Side-chain replacements in a minibinder against a bacterial PhoU domain-containing protein

The target was a bacterial PhoU domain-containing protein.

Target sequence: MKAQYEERMQADLNEVRRKFQKVAVLVEDQVRDTVQALIGWDKDLANKVILGDRQVNRRIKQIDYLCHAFIIRHAPSAGHLRFASAVLRLNVALERIGDYAGTIGREVLQLTVPPRKVSLVISK

Starting binder: MDERERRRRERERERADDLVAILEIALALLKGIRPMIRRPDEPSEAEVEIIVRWLADPIDAFDPLIASARSGDDRAPQYEPLDRLAREISQ

Structure prediction before any mutation:
Amino acid sequence: MKAQYEERMQADLNEVRRKFQKVAVLVEDQVRDTVQALIGWDKDLANKVILGDRQVNRRIKQIDYLCHAFIIRHAPSAGHLRFASAVLRLNVALERIGDYAGTIGREVLQLTVPPRKVSLVISK
Amino acid sequence: MDERERRRRERERERADDLVAILEIALALLKGIRPMIRRPDEPSEAEVEIIVRWLADPIDAFDPLIASARSGDDRAPQYEPLDRLAREISQ
């Protein structure tokens, strides 16, 4: 009983960790893609960023739910509670960054002037 | 070409450059915490504090800068502190 209880708690915690790590990578990719869309005036990439923002937001809501469910189900020790709380705080930051990327992706669609081709292309 | 349209195009280009600069700083912050985020094990309290300070705290400074860049305000936004931070993180 104790071993099964701990195994279930650890499995739920690992699911939160795995999903959080995945969404953090997706947000990083979104920001990178948004920069490329701006530099290249790439409206197709901008649309990809806008659509990807919806997926990021959906994943963040899922992680938020899993964190609260984990806390309610397991009444975890201080260390595990601290981890879940940190994920919830970081989720807020990741959502805001993803929103910036999506909003700026929409700005790319509204641009009427191409970026400075020489200065942006030459940058490393 | 119409002088008014030339100034409008230049402002639009400046906004795009400003948004790129802001997003590059956000990317640098995300890269800086990547090793902590990608670990397979539970982060310690100290590691959590580092992640929160590196990512969440600076993000509050982004909101007014992004809003200013998007509005087309003729006042120059103050990017210098963020530029300095981005250079430090990239090093």

All structures and changes in binding below were computed, not measured.

The first mutant was L30M/E45D. Binder Leu30, in helix 1, lay against target Val27, Glu28 and Ile97, while Glu45, in helix 2, touched target Arg82. Against the starting design, the pair was predicted to make a poorer binder. No reliable complex emerged, so a more flexible methionine and a shorter acid were both possible culprits.

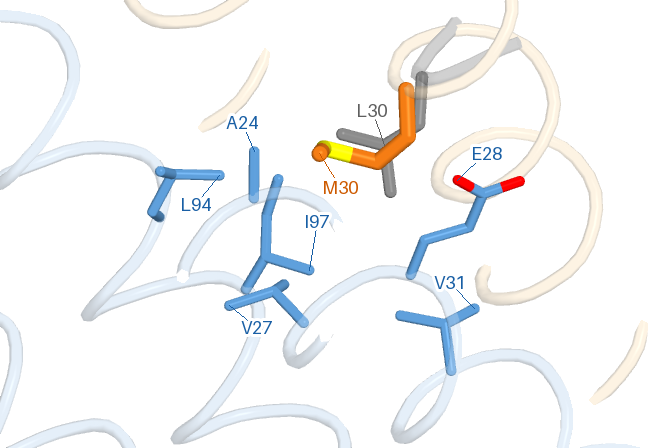
L30M near target Val27, Glu28 and Ile97, with the old side chain gray, the new one orange and the target blue. Here and below, any dashes link polar atoms that lie close in one sampled model; the text follows the consensus of the predictions, so the two can differ.

In E12Q/P43A, binder Glu12 had touched the target's Leu111 to Val113 loop and hydrogen-bonded to Thr112 and the loop backbone, and Pro43 had rested on target Phe83. The mutant was predicted to bind the target less tightly. Its placement was uncertain, but glutamine accepts hydrogen bonds less strongly than glutamate, and alanine lacks proline's rigid ring.

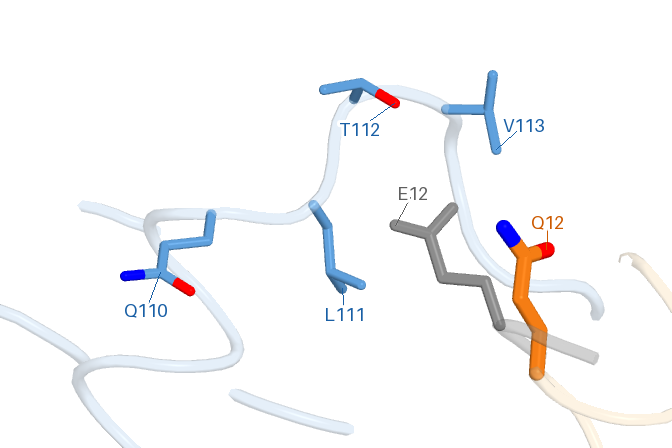
E12Q beside target Leu111, Thr112 and Val113.

R13W/L30Y replaced Leu30 along with binder Arg13, which sat against the like-charged target Arg116. The modelled complex came out less stable, with no dependable pose. Any relief of charge repulsion may have been outweighed by the bulk of either ring.

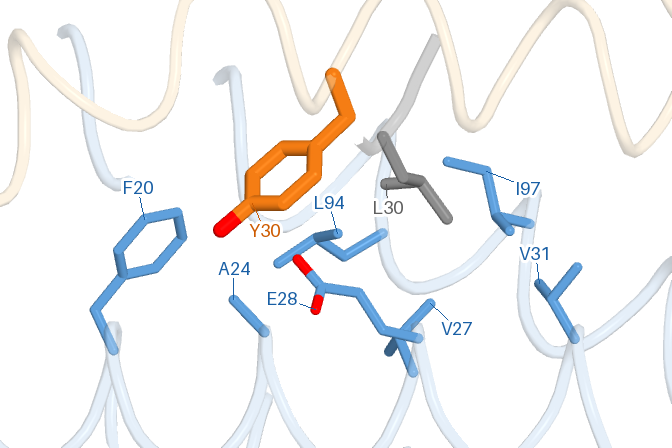
L30Y among target Val27, Glu28, Val31 and Ile97.

D63Y removed a helix 2 aspartate that formed a salt bridge with target Arg96 and both touched and hydrogen-bonded to target Tyr100. In silico, it lowered affinity. The model could not settle on a binding mode, but a large neutral ring presumably could not stand in for a small acid beside that arginine.

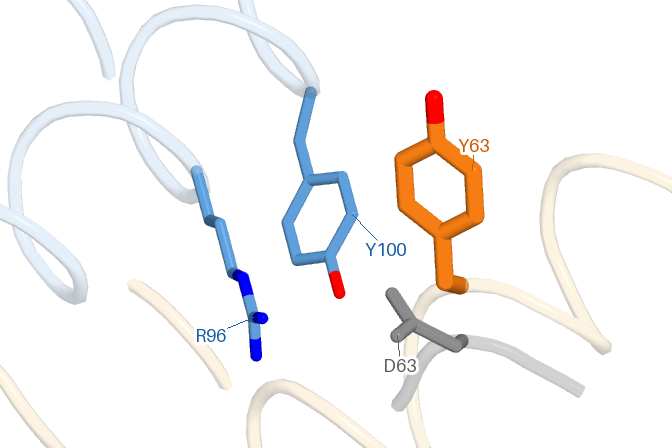
D63Y with target Arg96 and Tyr100.

A86V changed a helix 3 alanine that had no lasting contact with the target. This mutant was expected to bind more avidly than the starting design, and it became the best design so far. Val86 made no lasting contact either, though binder Ile59 gained target Ala93 and binder Leu30 lost target Val27. The contacts did not explain the gain, which may have come from packing within the binder.

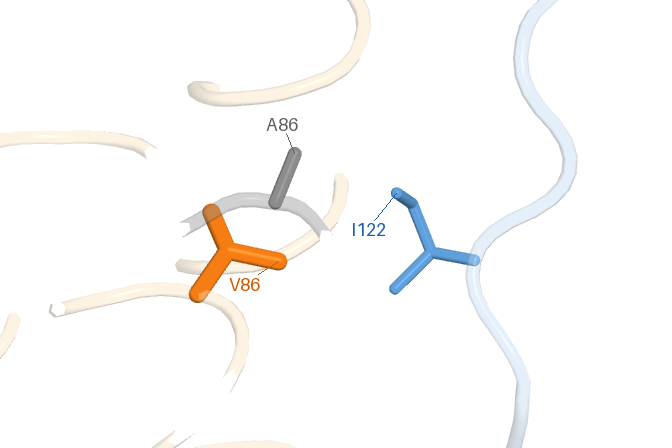
A86V with target Ile122.

E12V/A21L replaced the loop-binding Glu12 and binder Ala21, a helix 1 residue without a steady target partner. Predicted affinity sank far below that of the best design so far, and no trustworthy pose remained. Valine cannot make glutamate's side-chain hydrogen bonds, although the larger Leu21 could also have contributed.

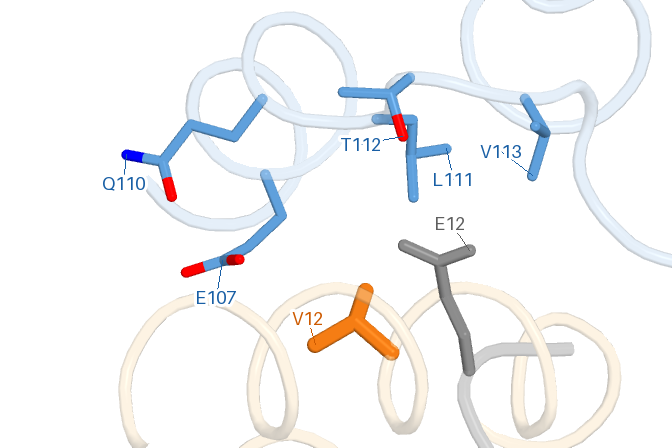
E12V beside target Leu111, Thr112 and Val113.

A26S altered another helix 1 alanine with no persistent target contact. It was predicted to leave a poorer binder, whose position on the target was unclear. Contacts offered no explanation, but serine is more polar and less helix-friendly than alanine, so the binder's own fold may have suffered.

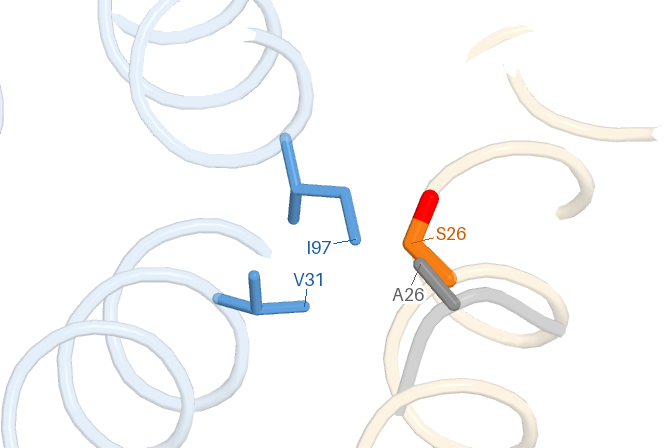
A26S near target Val31 and Ile97.

I59K/F62D put charges at two hydrophobic helix 2 positions. Binder Ile59 had nestled against target Ala93, Arg96 and Ile97, and Phe62 against target Tyr100. The mutant was expected to bind far less tightly, and it could not be placed with confidence. Burying either charge would likely be costly, and the lysine would also sit near target Arg96.

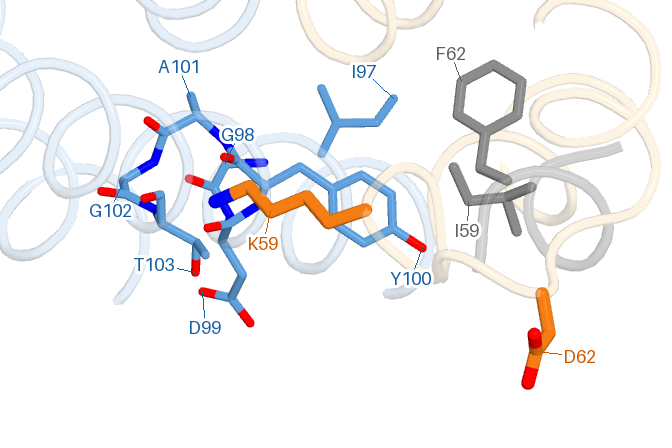
I59K/F62D laid onto the earlier design's pose, near target Ile97, Tyr100 and Thr103.

R13Y/D63M replaced binder Arg13, then touching target Val113 and Arg116, and Asp63, the partner of target Arg96 and Tyr100. With both replacements, the computed complex was less stable and its geometry uncertain. As with D63Y, losing the salt bridge was a plausible cause, though Tyr13 could have shared the blame.

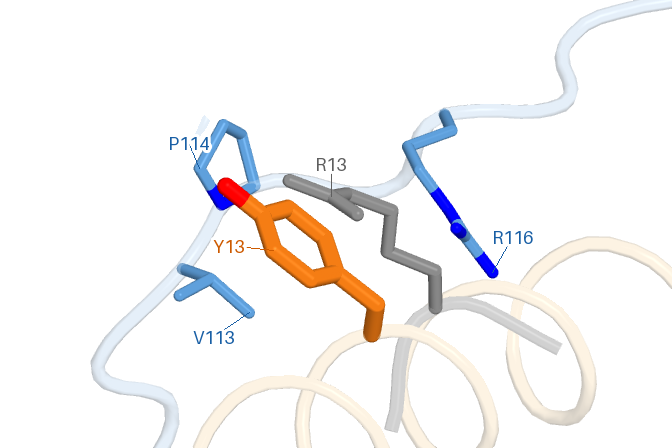
R13Y beside target Val113, Pro114 and Arg116.

E12Q/D17K changed two helix 1 acids. Glu12 held the target loop around Thr112, while Asp17 paired with target Arg116, touched Lys117 and hydrogen-bonded to the backbone of both. In silico, affinity fell, and no convincing arrangement was found. A lysine facing those basic residues would probably be repelled, but this mutant also lacked the Glu12 charge.

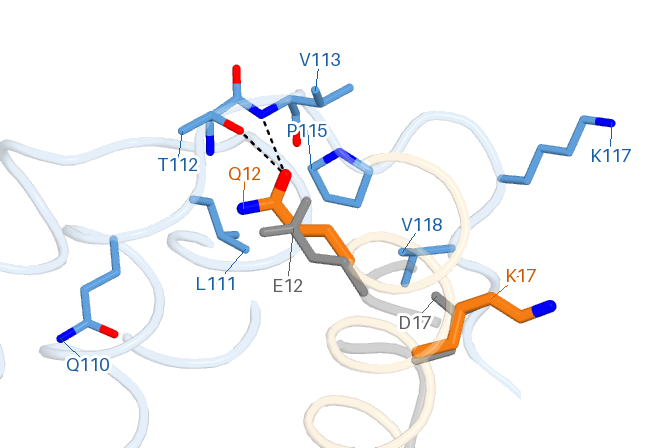
E12Q/D17K along target Thr112, Val113, Pro115 and Lys117.

L19T replaced a helix 1 leucine that leaned on target Ile104. The mutant was expected to bind less avidly than the best design so far. Thr19 still touched Ile104, but the binder shifted. Its Leu30 gained target Val31, and its Ile37 and Arg38 gained target Val25, while its Glu12 lost target Leu111 and the hydrogen bonds to the Thr112 and Val113 backbone. The shorter, more polar side chain apparently failed to hold helix 1 in place.

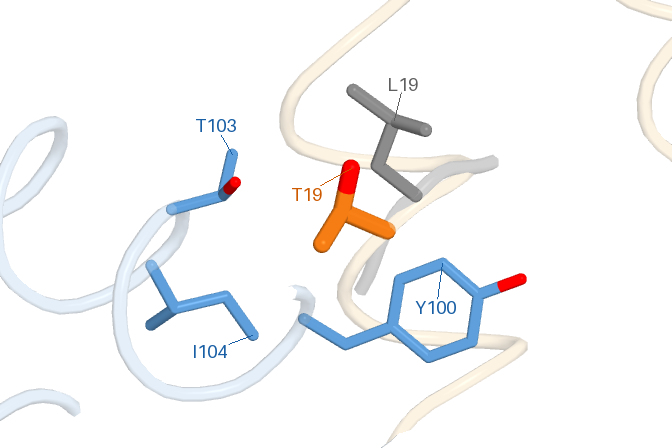
L19T near target Tyr100, Thr103 and Ile104, with the old binder laid onto the new pose.

R13H/R38Q replaced two helix 1 arginines. Arg13 lay on target Val113 and Arg116, and Arg38 only grazed target Gln21, Val25 and Glu28. Predicted affinity rose far above that of the best design so far, and both replacements were kept. His13 packed against target Trp41 and Arg116 and hydrogen-bonded to the Pro114 backbone, while Gln38 touched target Gln21 and bonded to its backbone. Binder Leu19, Leu30 and Pro40 gained contacts with target Leu38, Val27 and Arg17, respectively, although binder Asp17 lost its backbone hydrogen bonds and Glu12 its packing on target Thr112. New hydrogen bonds and less positive charge near target arginines probably helped, but neither replacement was tested alone.

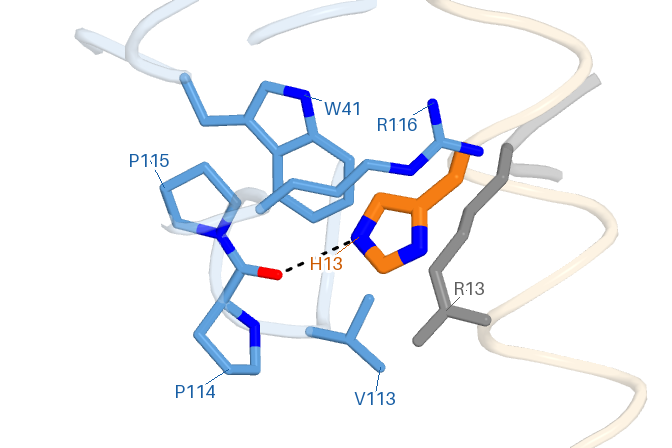
R13H among target Trp41, Pro114 and Arg116.

R8Y changed a helix 1 arginine that hydrogen-bonded to target Thr112. It was predicted to leave binding about the same and was not carried forward. Tyr8 kept the hydrogen bond and added contact with target Val113, suggesting that this position tolerated either side chain.

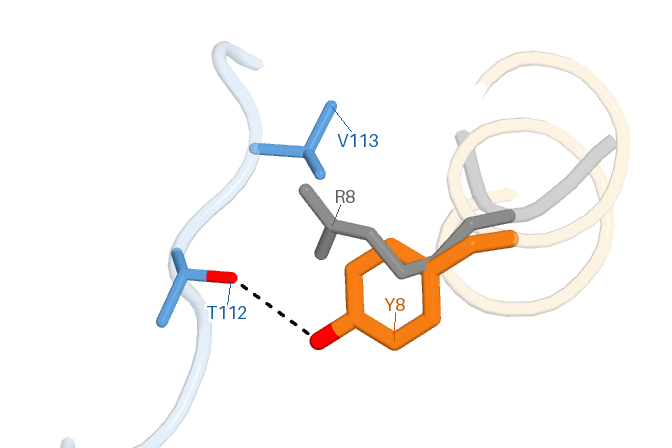
R8Y with target Thr112 and Val113.

In L30H/R70Y, binder Leu30 had lain against target Val27, Glu28 and Ile97, and Arg70, in helix 2, had touched target Thr103 and formed a salt bridge with Glu107. The mutant was predicted to hold the target far less tightly, with no credible pose. A polar ring in a largely hydrophobic site and the loss of a charge pair were both plausible causes.

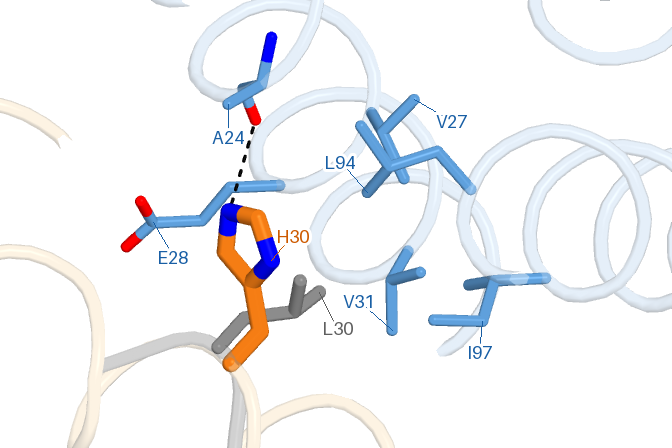
L30H among target Val27, Glu28, Val31 and Ile97.

I37V trimmed a helix 1 isoleucine that touched target Phe20 and hydrogen-bonded through its backbone to target Gln21. The modelled complex became more stable, making this the best design so far. Val37 kept both interactions and also packed against Gln21, perhaps because the smaller side chain let the helix sit closer. Farther away, binder His13 gained target Val113, and binder Glu42 lost target Leu13.

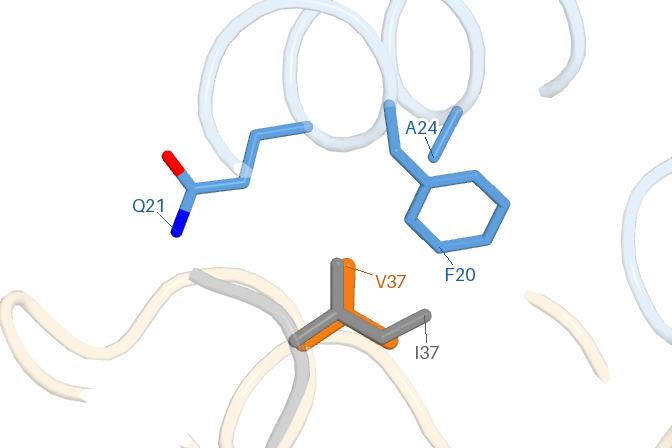
I37V beside target Phe20, Gln21 and Ala24.

I59F enlarged the helix 2 isoleucine lying against target Ala93, Arg96 and Ile97. In silico, it lowered affinity sharply and left the binding mode unresolved. Since phenylalanine is also hydrophobic, this site probably demanded the right size and shape as well.

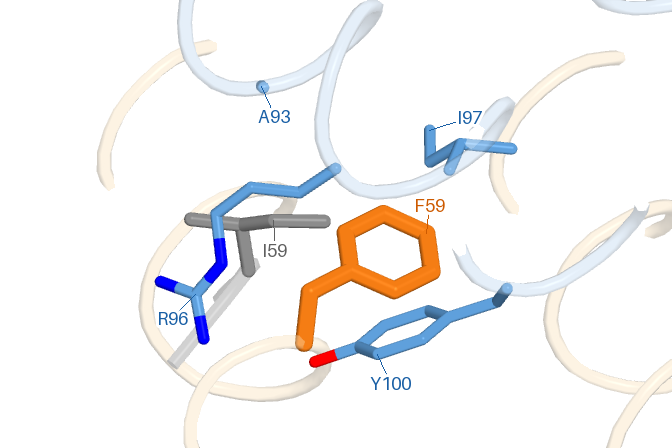
I59F among target Ala93, Arg96, Ile97 and Tyr100.

The best design overall carried R13H/I37V/R38Q/A86V. It had a confidently modelled interface and was predicted to bind far better than the starting design.

Final binder: MDERERRRREREHERADDLVAILEIALALLKGIRPMVQRPDEPSEAEVEIIVRWLADPIDAFDPLIASARSGDDRAPQYEPLDRLVREISQ

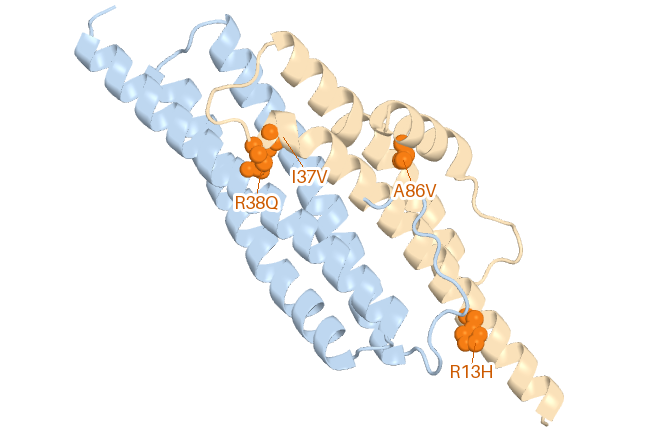
The final complex, with the target pale blue, the binder pale orange and the side chains that differ from the start as orange spheres.

The predictions favored a core of aliphatic side chains against this target's helices, with binder Leu19 on target Ile104, Ile59 on Ala93 and Ile97, and the slightly smaller Val37 on Phe20. Binder Leu23, Leu27 and Leu55 added to that core but were never varied. Around it, the predictions favored keeping binder Asp63 against target Arg96 and Tyr100. Leu30, Phe62, Arg70 and the loop-binding Glu12 also looked worth keeping, though they were only replaced in pairs with other residues.

At the edges, the predictions favored neutral hydrogen-bonding side chains, tested together as binder His13 by target Pro114 and Gln38 by target Gln21. Away from the contacts, they preferred valine to alanine at binder position 86 and alanine to serine at 26. The things to avoid were an aromatic ring at binder position 59, a short polar residue at 19 and loss of the acid at 63, and probably also charges in the hydrophobic core or positive charge facing target Arg116.